The target, a Fis family transcriptional regulator: MEPVSLIVTALTAGAVAAAKDTAEKGVKDTYQGLKTLIKRKFANDALAQAMVEAKPEDIKKAEGLLKDKIVEAGVDKDNEITKLAQDLLDKLQEQPGGQQIITQNISNVKYAATSGTGNASISGITEHGTSKDD

The starting minibinder, 93 residues long: NSSEESDEEEKELLEEFIVILKLYLKAFEQNPDEDDIEELWRSLQQDVENFEEKFEDYPRYRRKVREFLREVRNNNPGDFDVIREFAEKLENT

The site is mostly helical. The binder's first helix lies across the target's nonpolar Leu47, Ala50, Met51, Ala62 and Leu65 and its charged Asp58 and Lys61, while the second helix reaches target Ala46. All structures and binding effects described here are computed, and none has been measured. Each trial alters the parent sequence, meaning the best design so far, and only improvements are carried forward.

## Trial 1: Ile20

The binder's Ile20 rests against target Leu65. Is predicted binding stronger or weaker with Ile20 to Val? Weaker, and the variant has no reliable bound arrangement. Valine is one carbon shorter, so it may fail to reach the nonpolar surface that isoleucine covers.

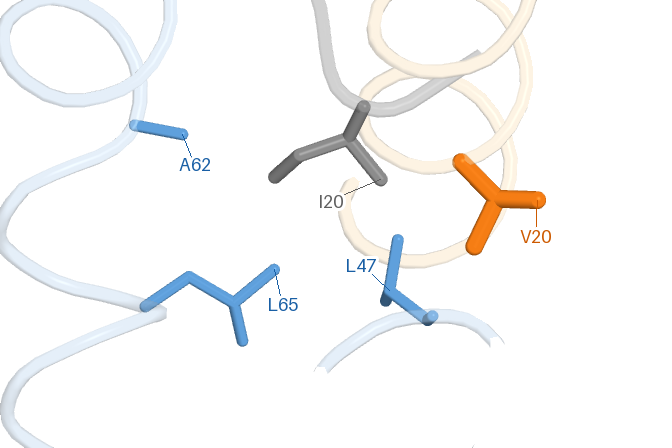
Ile20 to Val, with the old side chain gray, the new one orange and target Leu47, Ala62 and Leu65 blue. In every panel, a dashed line is a polar contact in that particular model; the text follows the consensus of the predictions, so the two can differ.

## Trial 2: Leu23

Binder Leu23 sits against target Ala50 and Met51. In which direction does Leu23 to Ile push predicted binding? It stays about where it was. Isoleucine keeps both contacts and adds target Leu47, suggesting that this patch accepts either shape of a medium-sized nonpolar side chain.

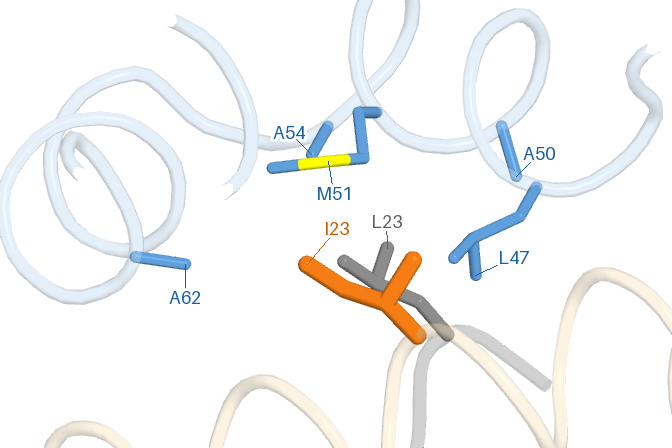
Leu23 to Ile beside target Leu47, Ala50 and Met51.

## Trial 3: Glu16, Ile20 and Leu23

Binder Glu16 meets target Lys61 and Ala62, while Ile20 and Leu23 cover target Leu65, Ala50 and Met51. Do Glu16 to Tyr, Ile20 to Trp and Leu23 to Trp together make a stronger binder or a weaker one? A much weaker one, by prediction, with no dependable placement. Three aromatic side chains may overcrowd the interface, though none can be blamed individually.

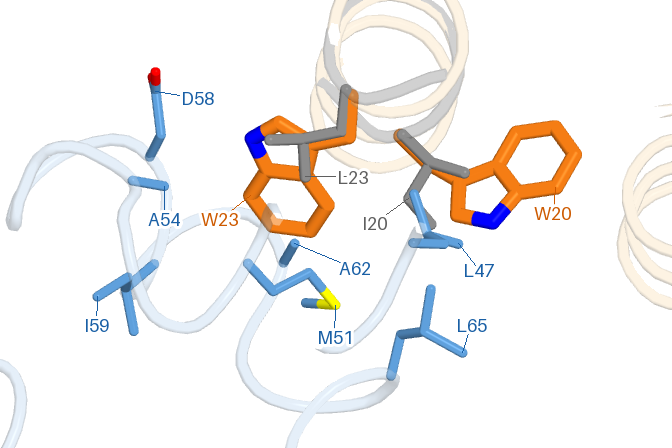
Leu23 to Trp and Ile20 to Trp, overlaid on the earlier pose near target Leu47, Met51 and Leu65.

## Trial 4: Ala27

Binder Ala27 only grazes target Ala46. How would Ala27 to Arg change engagement with the target? It greatly weakens modelled engagement, leaving no convincing complex. A long, charged side chain is probably hard to accommodate against this nonpolar part of the target.

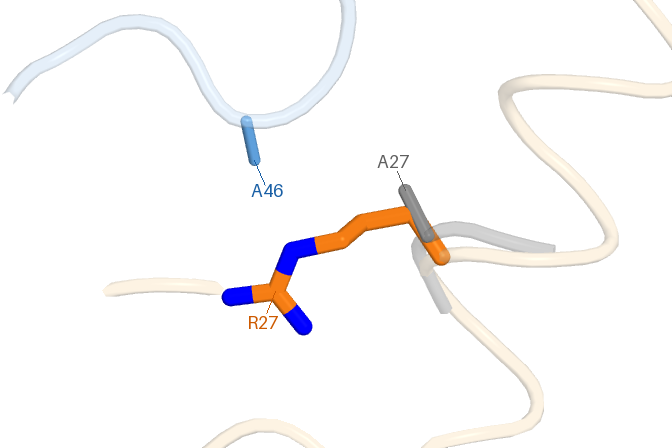
Ala27 to Arg, overlaid on the earlier pose beside target Ala46.

## Trial 5: Leu40

On the binder's second helix, Leu40 leans on target Ala46. How does Leu40 to Val change predicted affinity? It leaves it roughly unchanged. The shorter valine only brushes that alanine, which suggests that close contact here contributes little.

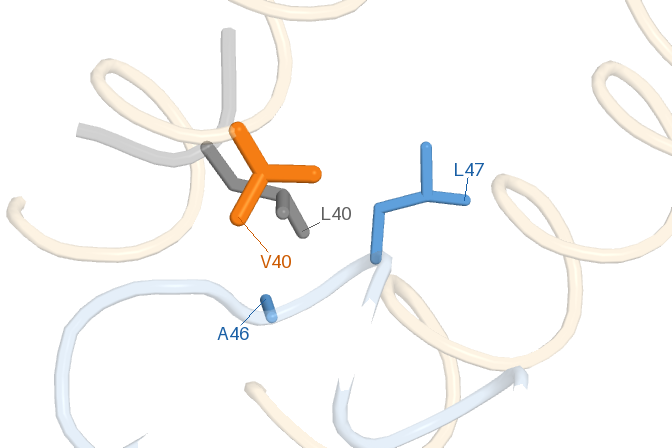
Leu40 to Val near target Ala46 and Leu47.

## Trial 6: Leu23

The parent sequence still has Leu23 against target Ala50 and Met51. Should Leu23 to Arg be avoided? Yes, predicted binding drops sharply, and the binder's placement becomes uncertain. Burying a charge among nonpolar residues likely strips away its water without supplying a compensating partner.

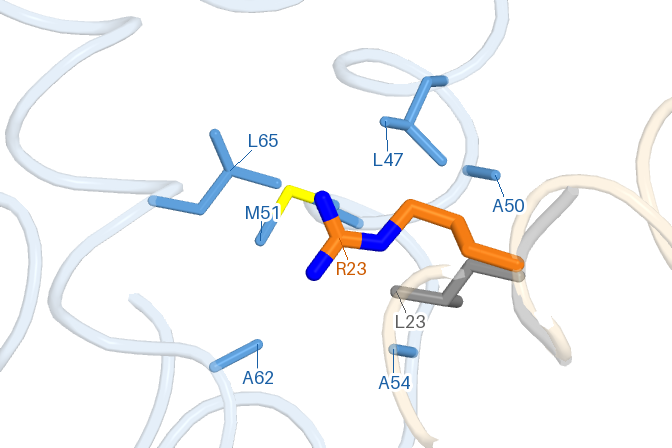
Leu23 to Arg, overlaid on the earlier pose among target Leu47, Ala50 and Met51.

## Trial 7: Glu15, Leu23 and Tyr24

In the binder, Glu15 skims target Lys61, Leu23 covers target Ala50 and Met51, and Tyr24 meets target Leu47. Which word fits binding after Glu15 to Asp, Leu23 to Ala and Tyr24 to Gln: stronger or weaker? Far weaker in the prediction, with no trustworthy bound structure. Lost nonpolar surface at positions 23 and 24 is a plausible cause, but the three effects cannot be separated.

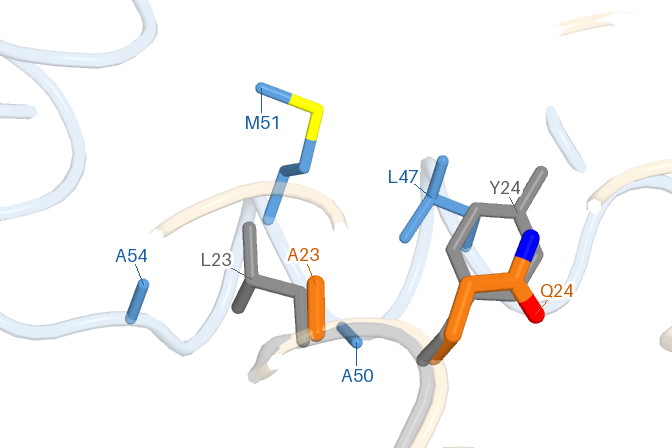
Leu23 to Ala and Tyr24 to Gln, overlaid on the earlier pose near target Leu47, Ala50 and Met51.

## Trial 8: Glu8, Lys54 and Asn75

The binder's Glu8 (first helix), Lys54 (second helix) and Asn75 (a loop) make no lasting contact with the target. Which way do Glu8 to Ala, Lys54 to Arg and Asn75 to Ser move predicted binding? Upward, so all three enter the parent sequence. The new residues also lack consistent partners, so contacts neither explain the gain nor single out a substitution.

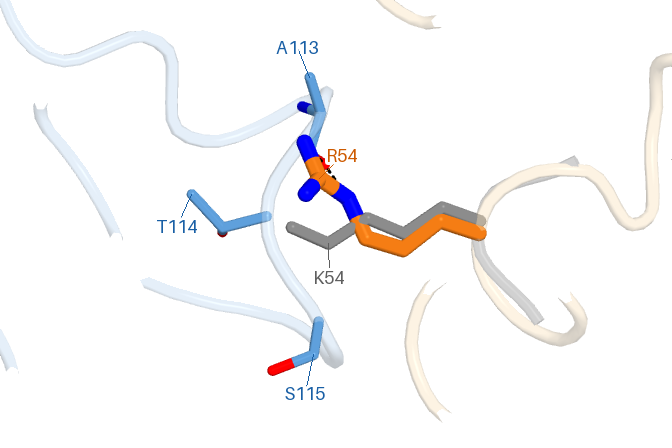
Lys54 to Arg near target Ala113, Thr114 and Ser115, with the old binder overlaid on the new pose.

## Trial 9: Asp57

Asp57 lies in a binder loop without a regular target partner. Is the Asp57 to Arg variant a stronger binder than the parent sequence, or a weaker one? Neither; it is predicted to bind about equally. Arginine finds no partner either, which may be why reversing the charge matters so little.

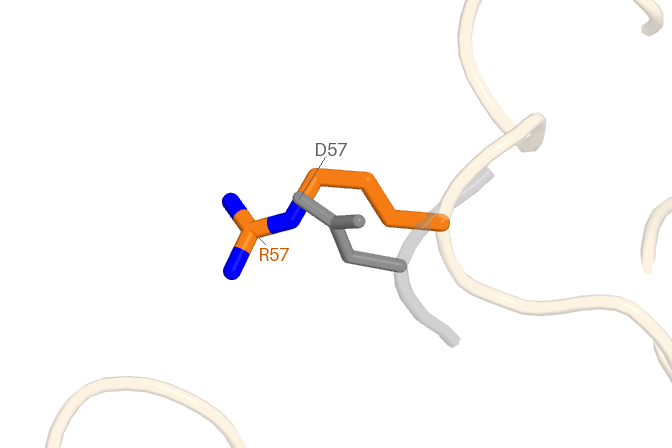
Asp57 to Arg, with no target residue close enough to draw.

## Trial 10: Glu16

Binder Glu16 now lies against target Lys61. What would Glu16 to Ser do to engagement? It weakens the computed engagement. The binder shifts, and serine forms a hydrogen bond to the backbone of target Lys61. That bond may not make up for losing glutamate's reach and its negative charge near the lysine.

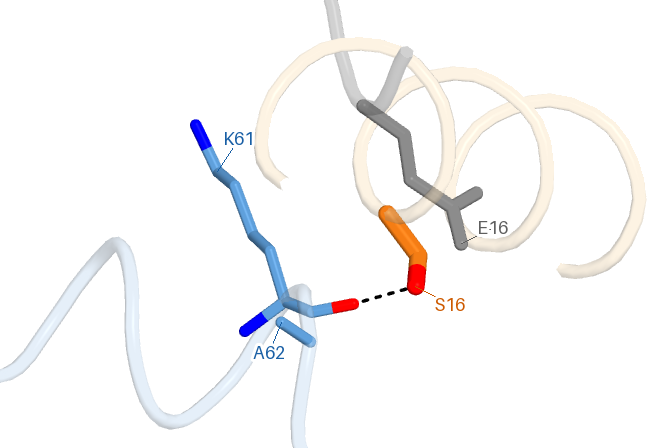
Glu16 to Ser beside target Lys61 and Ala62.

## Trial 11: Leu13, Glu15 and Tyr24

Binder Leu13 has no persistent target contact, Glu15 now rests on target Lys61, and Tyr24 on target Leu47. How do Leu13 to Asn, Glu15 to Asn and Tyr24 to Arg change affinity? They are expected to lower it greatly, and no clear binding position emerges. The asparagines may destabilize the first helix, and arginine may suit the target leucine poorly, but this trial isolates neither effect.

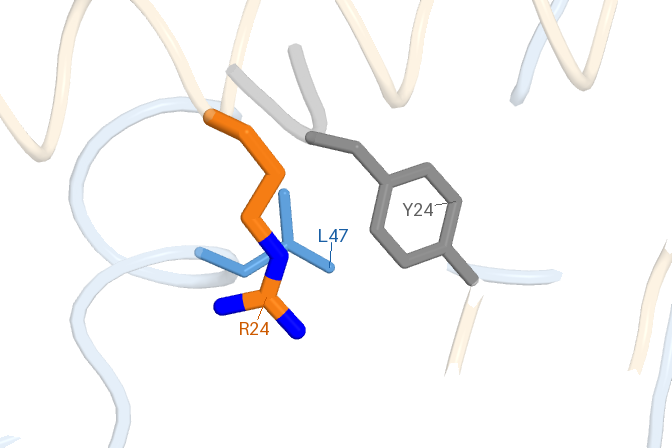
Tyr24 to Arg beside target Leu47.

## Trial 12: Ser2

Ser2, at the start of the binder's first helix, has no stable contact with the target. Should Ser2 to Leu be avoided? Not necessarily; it is about neutral in the prediction. Leucine gains no contact, presumably because it lies too far from the site.

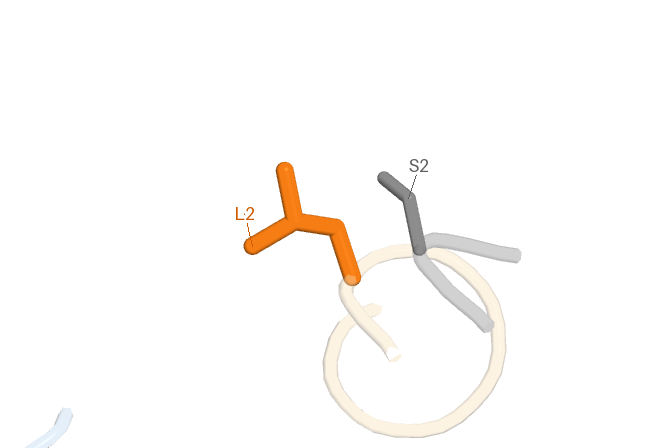
Ser2 to Leu, with the old binder overlaid on the new pose and no target residue near enough to draw.

## Trial 13: Ala27

In the current parent sequence, Ala27 sits against target Ala46. Does Ala27 to Leu give stronger or weaker predicted binding? Stronger, and the substitution is kept. The binder repositions, with leucine covering target Ala46, Leu47 and Ala50. Binder Glu16 also picks up target Ala62, and Leu23 picks up target Leu47. Given the earlier arginine result, added bulk here seems useful when it is nonpolar.

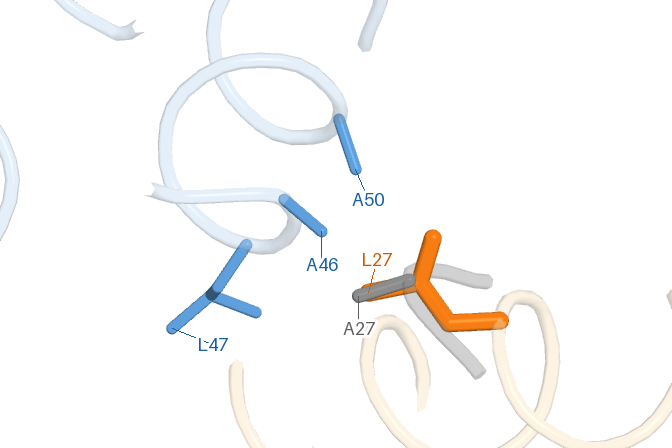
Ala27 to Leu beside target Ala46, Leu47 and Ala50.

## Trial 14: Glu12, Leu23 and Leu27

Binder Glu12 lightly touches target Lys110, while Leu23 and Leu27 together cover target Ala46, Leu47, Ala50 and Met51. In which direction do Glu12 to Asp, Leu23 to Val and Leu27 to Val push predicted binding? Steeply downward. In a shifted arrangement, Asp12 hydrogen bonds to target Tyr111 and Val23 keeps its predecessor's partners, but Val27 retains only target Ala46. Shorter side chains probably fill the patch less well, although each substitution's share is unknown.

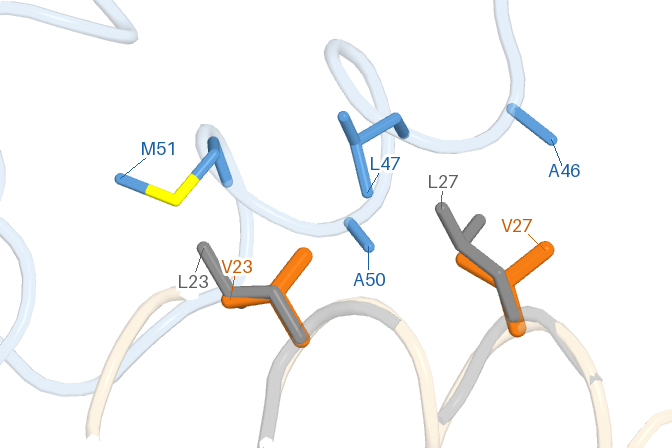
Leu23 to Val and Leu27 to Val near target Ala46, Leu47, Ala50 and Met51, with the old binder overlaid on the new pose.

## Trial 15: Tyr24

Binder Tyr24 lies on target Leu47. Which better describes the Tyr24 to Ile variant, a stronger binder or a weaker one? A far weaker one, as modelled. Isoleucine still meets target Leu47, but binder Leu23 no longer does. Binder Asp47 now touches that leucine, forms a salt bridge with target Lys69 and approaches the like-charged target Asp45. Tyrosine's broad ring may support the surrounding packing in a way isoleucine cannot.

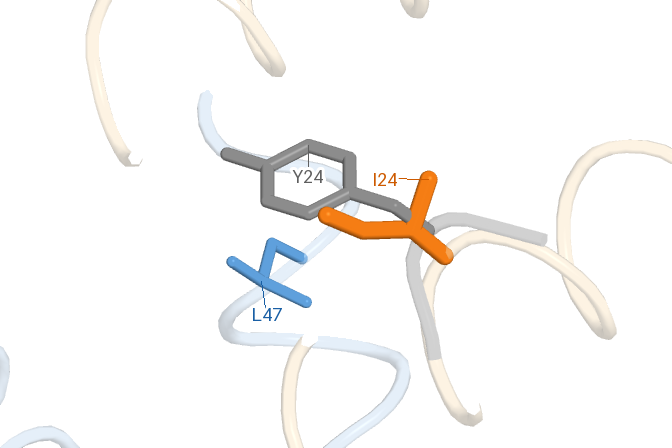
Tyr24 to Ile beside target Leu47.

## Trial 16: Asn50

Asn50, on the binder's second helix, has no sustained target contact. How would Asn50 to Arg change engagement? It greatly strengthens predicted engagement and joins the parent sequence. Arginine lies against target Leu65 and forms a salt bridge with target Glu72, while binder Asp47 gains one with target Lys69. These interactions apparently outweigh any repulsion between the arginine and that nearby lysine.

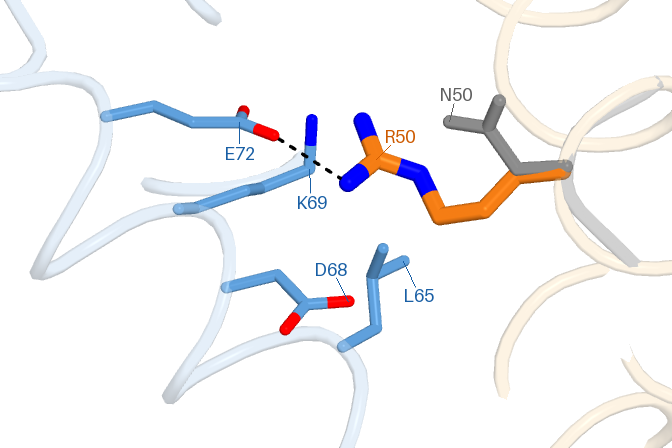
Asn50 to Arg near target Leu65, Asp68, Lys69 and Glu72, with the old binder overlaid on the new pose.

## Trial 17: Glu56

Glu56 occupies a binder loop and does not consistently reach the target. What does Glu56 to Arg do to predicted affinity? It leaves it about the same, so glutamate stays. Arginine likewise makes no lasting contact, probably because this loop lies outside the interface.

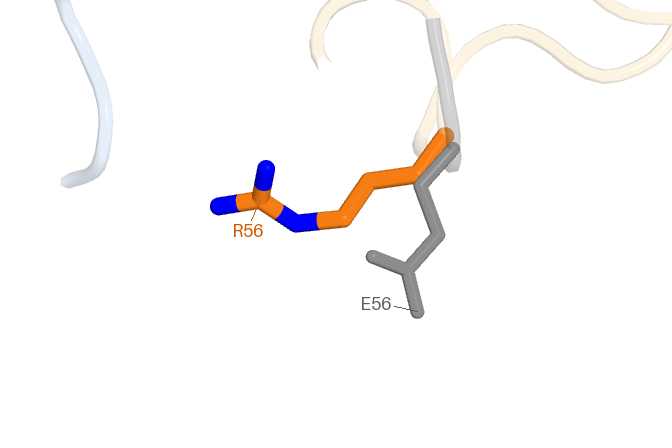
Glu56 to Arg, with no target residue within drawing range.

## The resulting design

The best design, predicted to bind far better than the start: NSSEESDAEEKELLEEFIVILKLYLKLFEQNPDEDDIEELWRSLQQDVERFEERFEDYPRYRRKVREFLREVRNSNPGDFDVIREFAEKLENT

It carries Glu8 to Ala, Ala27 to Leu, Asn50 to Arg, Lys54 to Arg and Asn75 to Ser, and its interface is modelled with confidence.

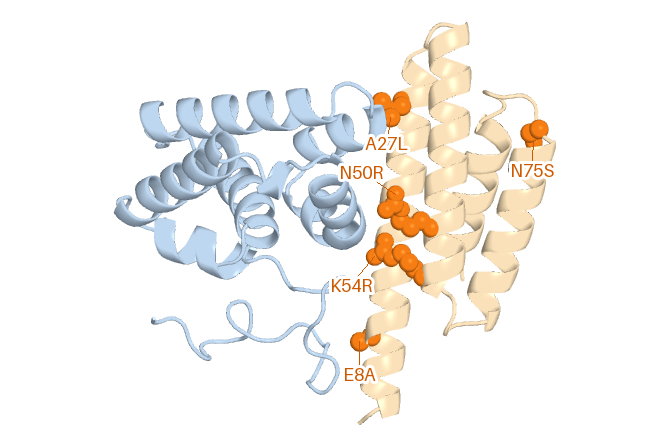
The final complex, with the target pale blue, the binder pale orange and side chains that differ from the start as orange spheres.

The predictions favor a nonpolar face on the binder's first helix, covering target Ala46, Leu47, Ala50, Met51 and Leu65. That means isoleucine at 20, leucine or isoleucine at 23, tyrosine at 24 and leucine at 27. Alongside, binder Val19 rests on target Asp58, Lys61 and Ala62. Glutamate is preferred to serine at 16, where it contacts target Lys61, Ala62 and Gly64 and hydrogen bonds to the backbone of target Gly64 and Leu65.

On the second helix, the predictions favor complementary charges, with binder Arg50 facing target Glu72 and binder Asp47 facing target Lys69. They argue against arginine at 23 or 27, valine at 20 and isoleucine at 24, and against combined substitutions that shrink the nonpolar face, make it polar or crowd it with large aromatic rings.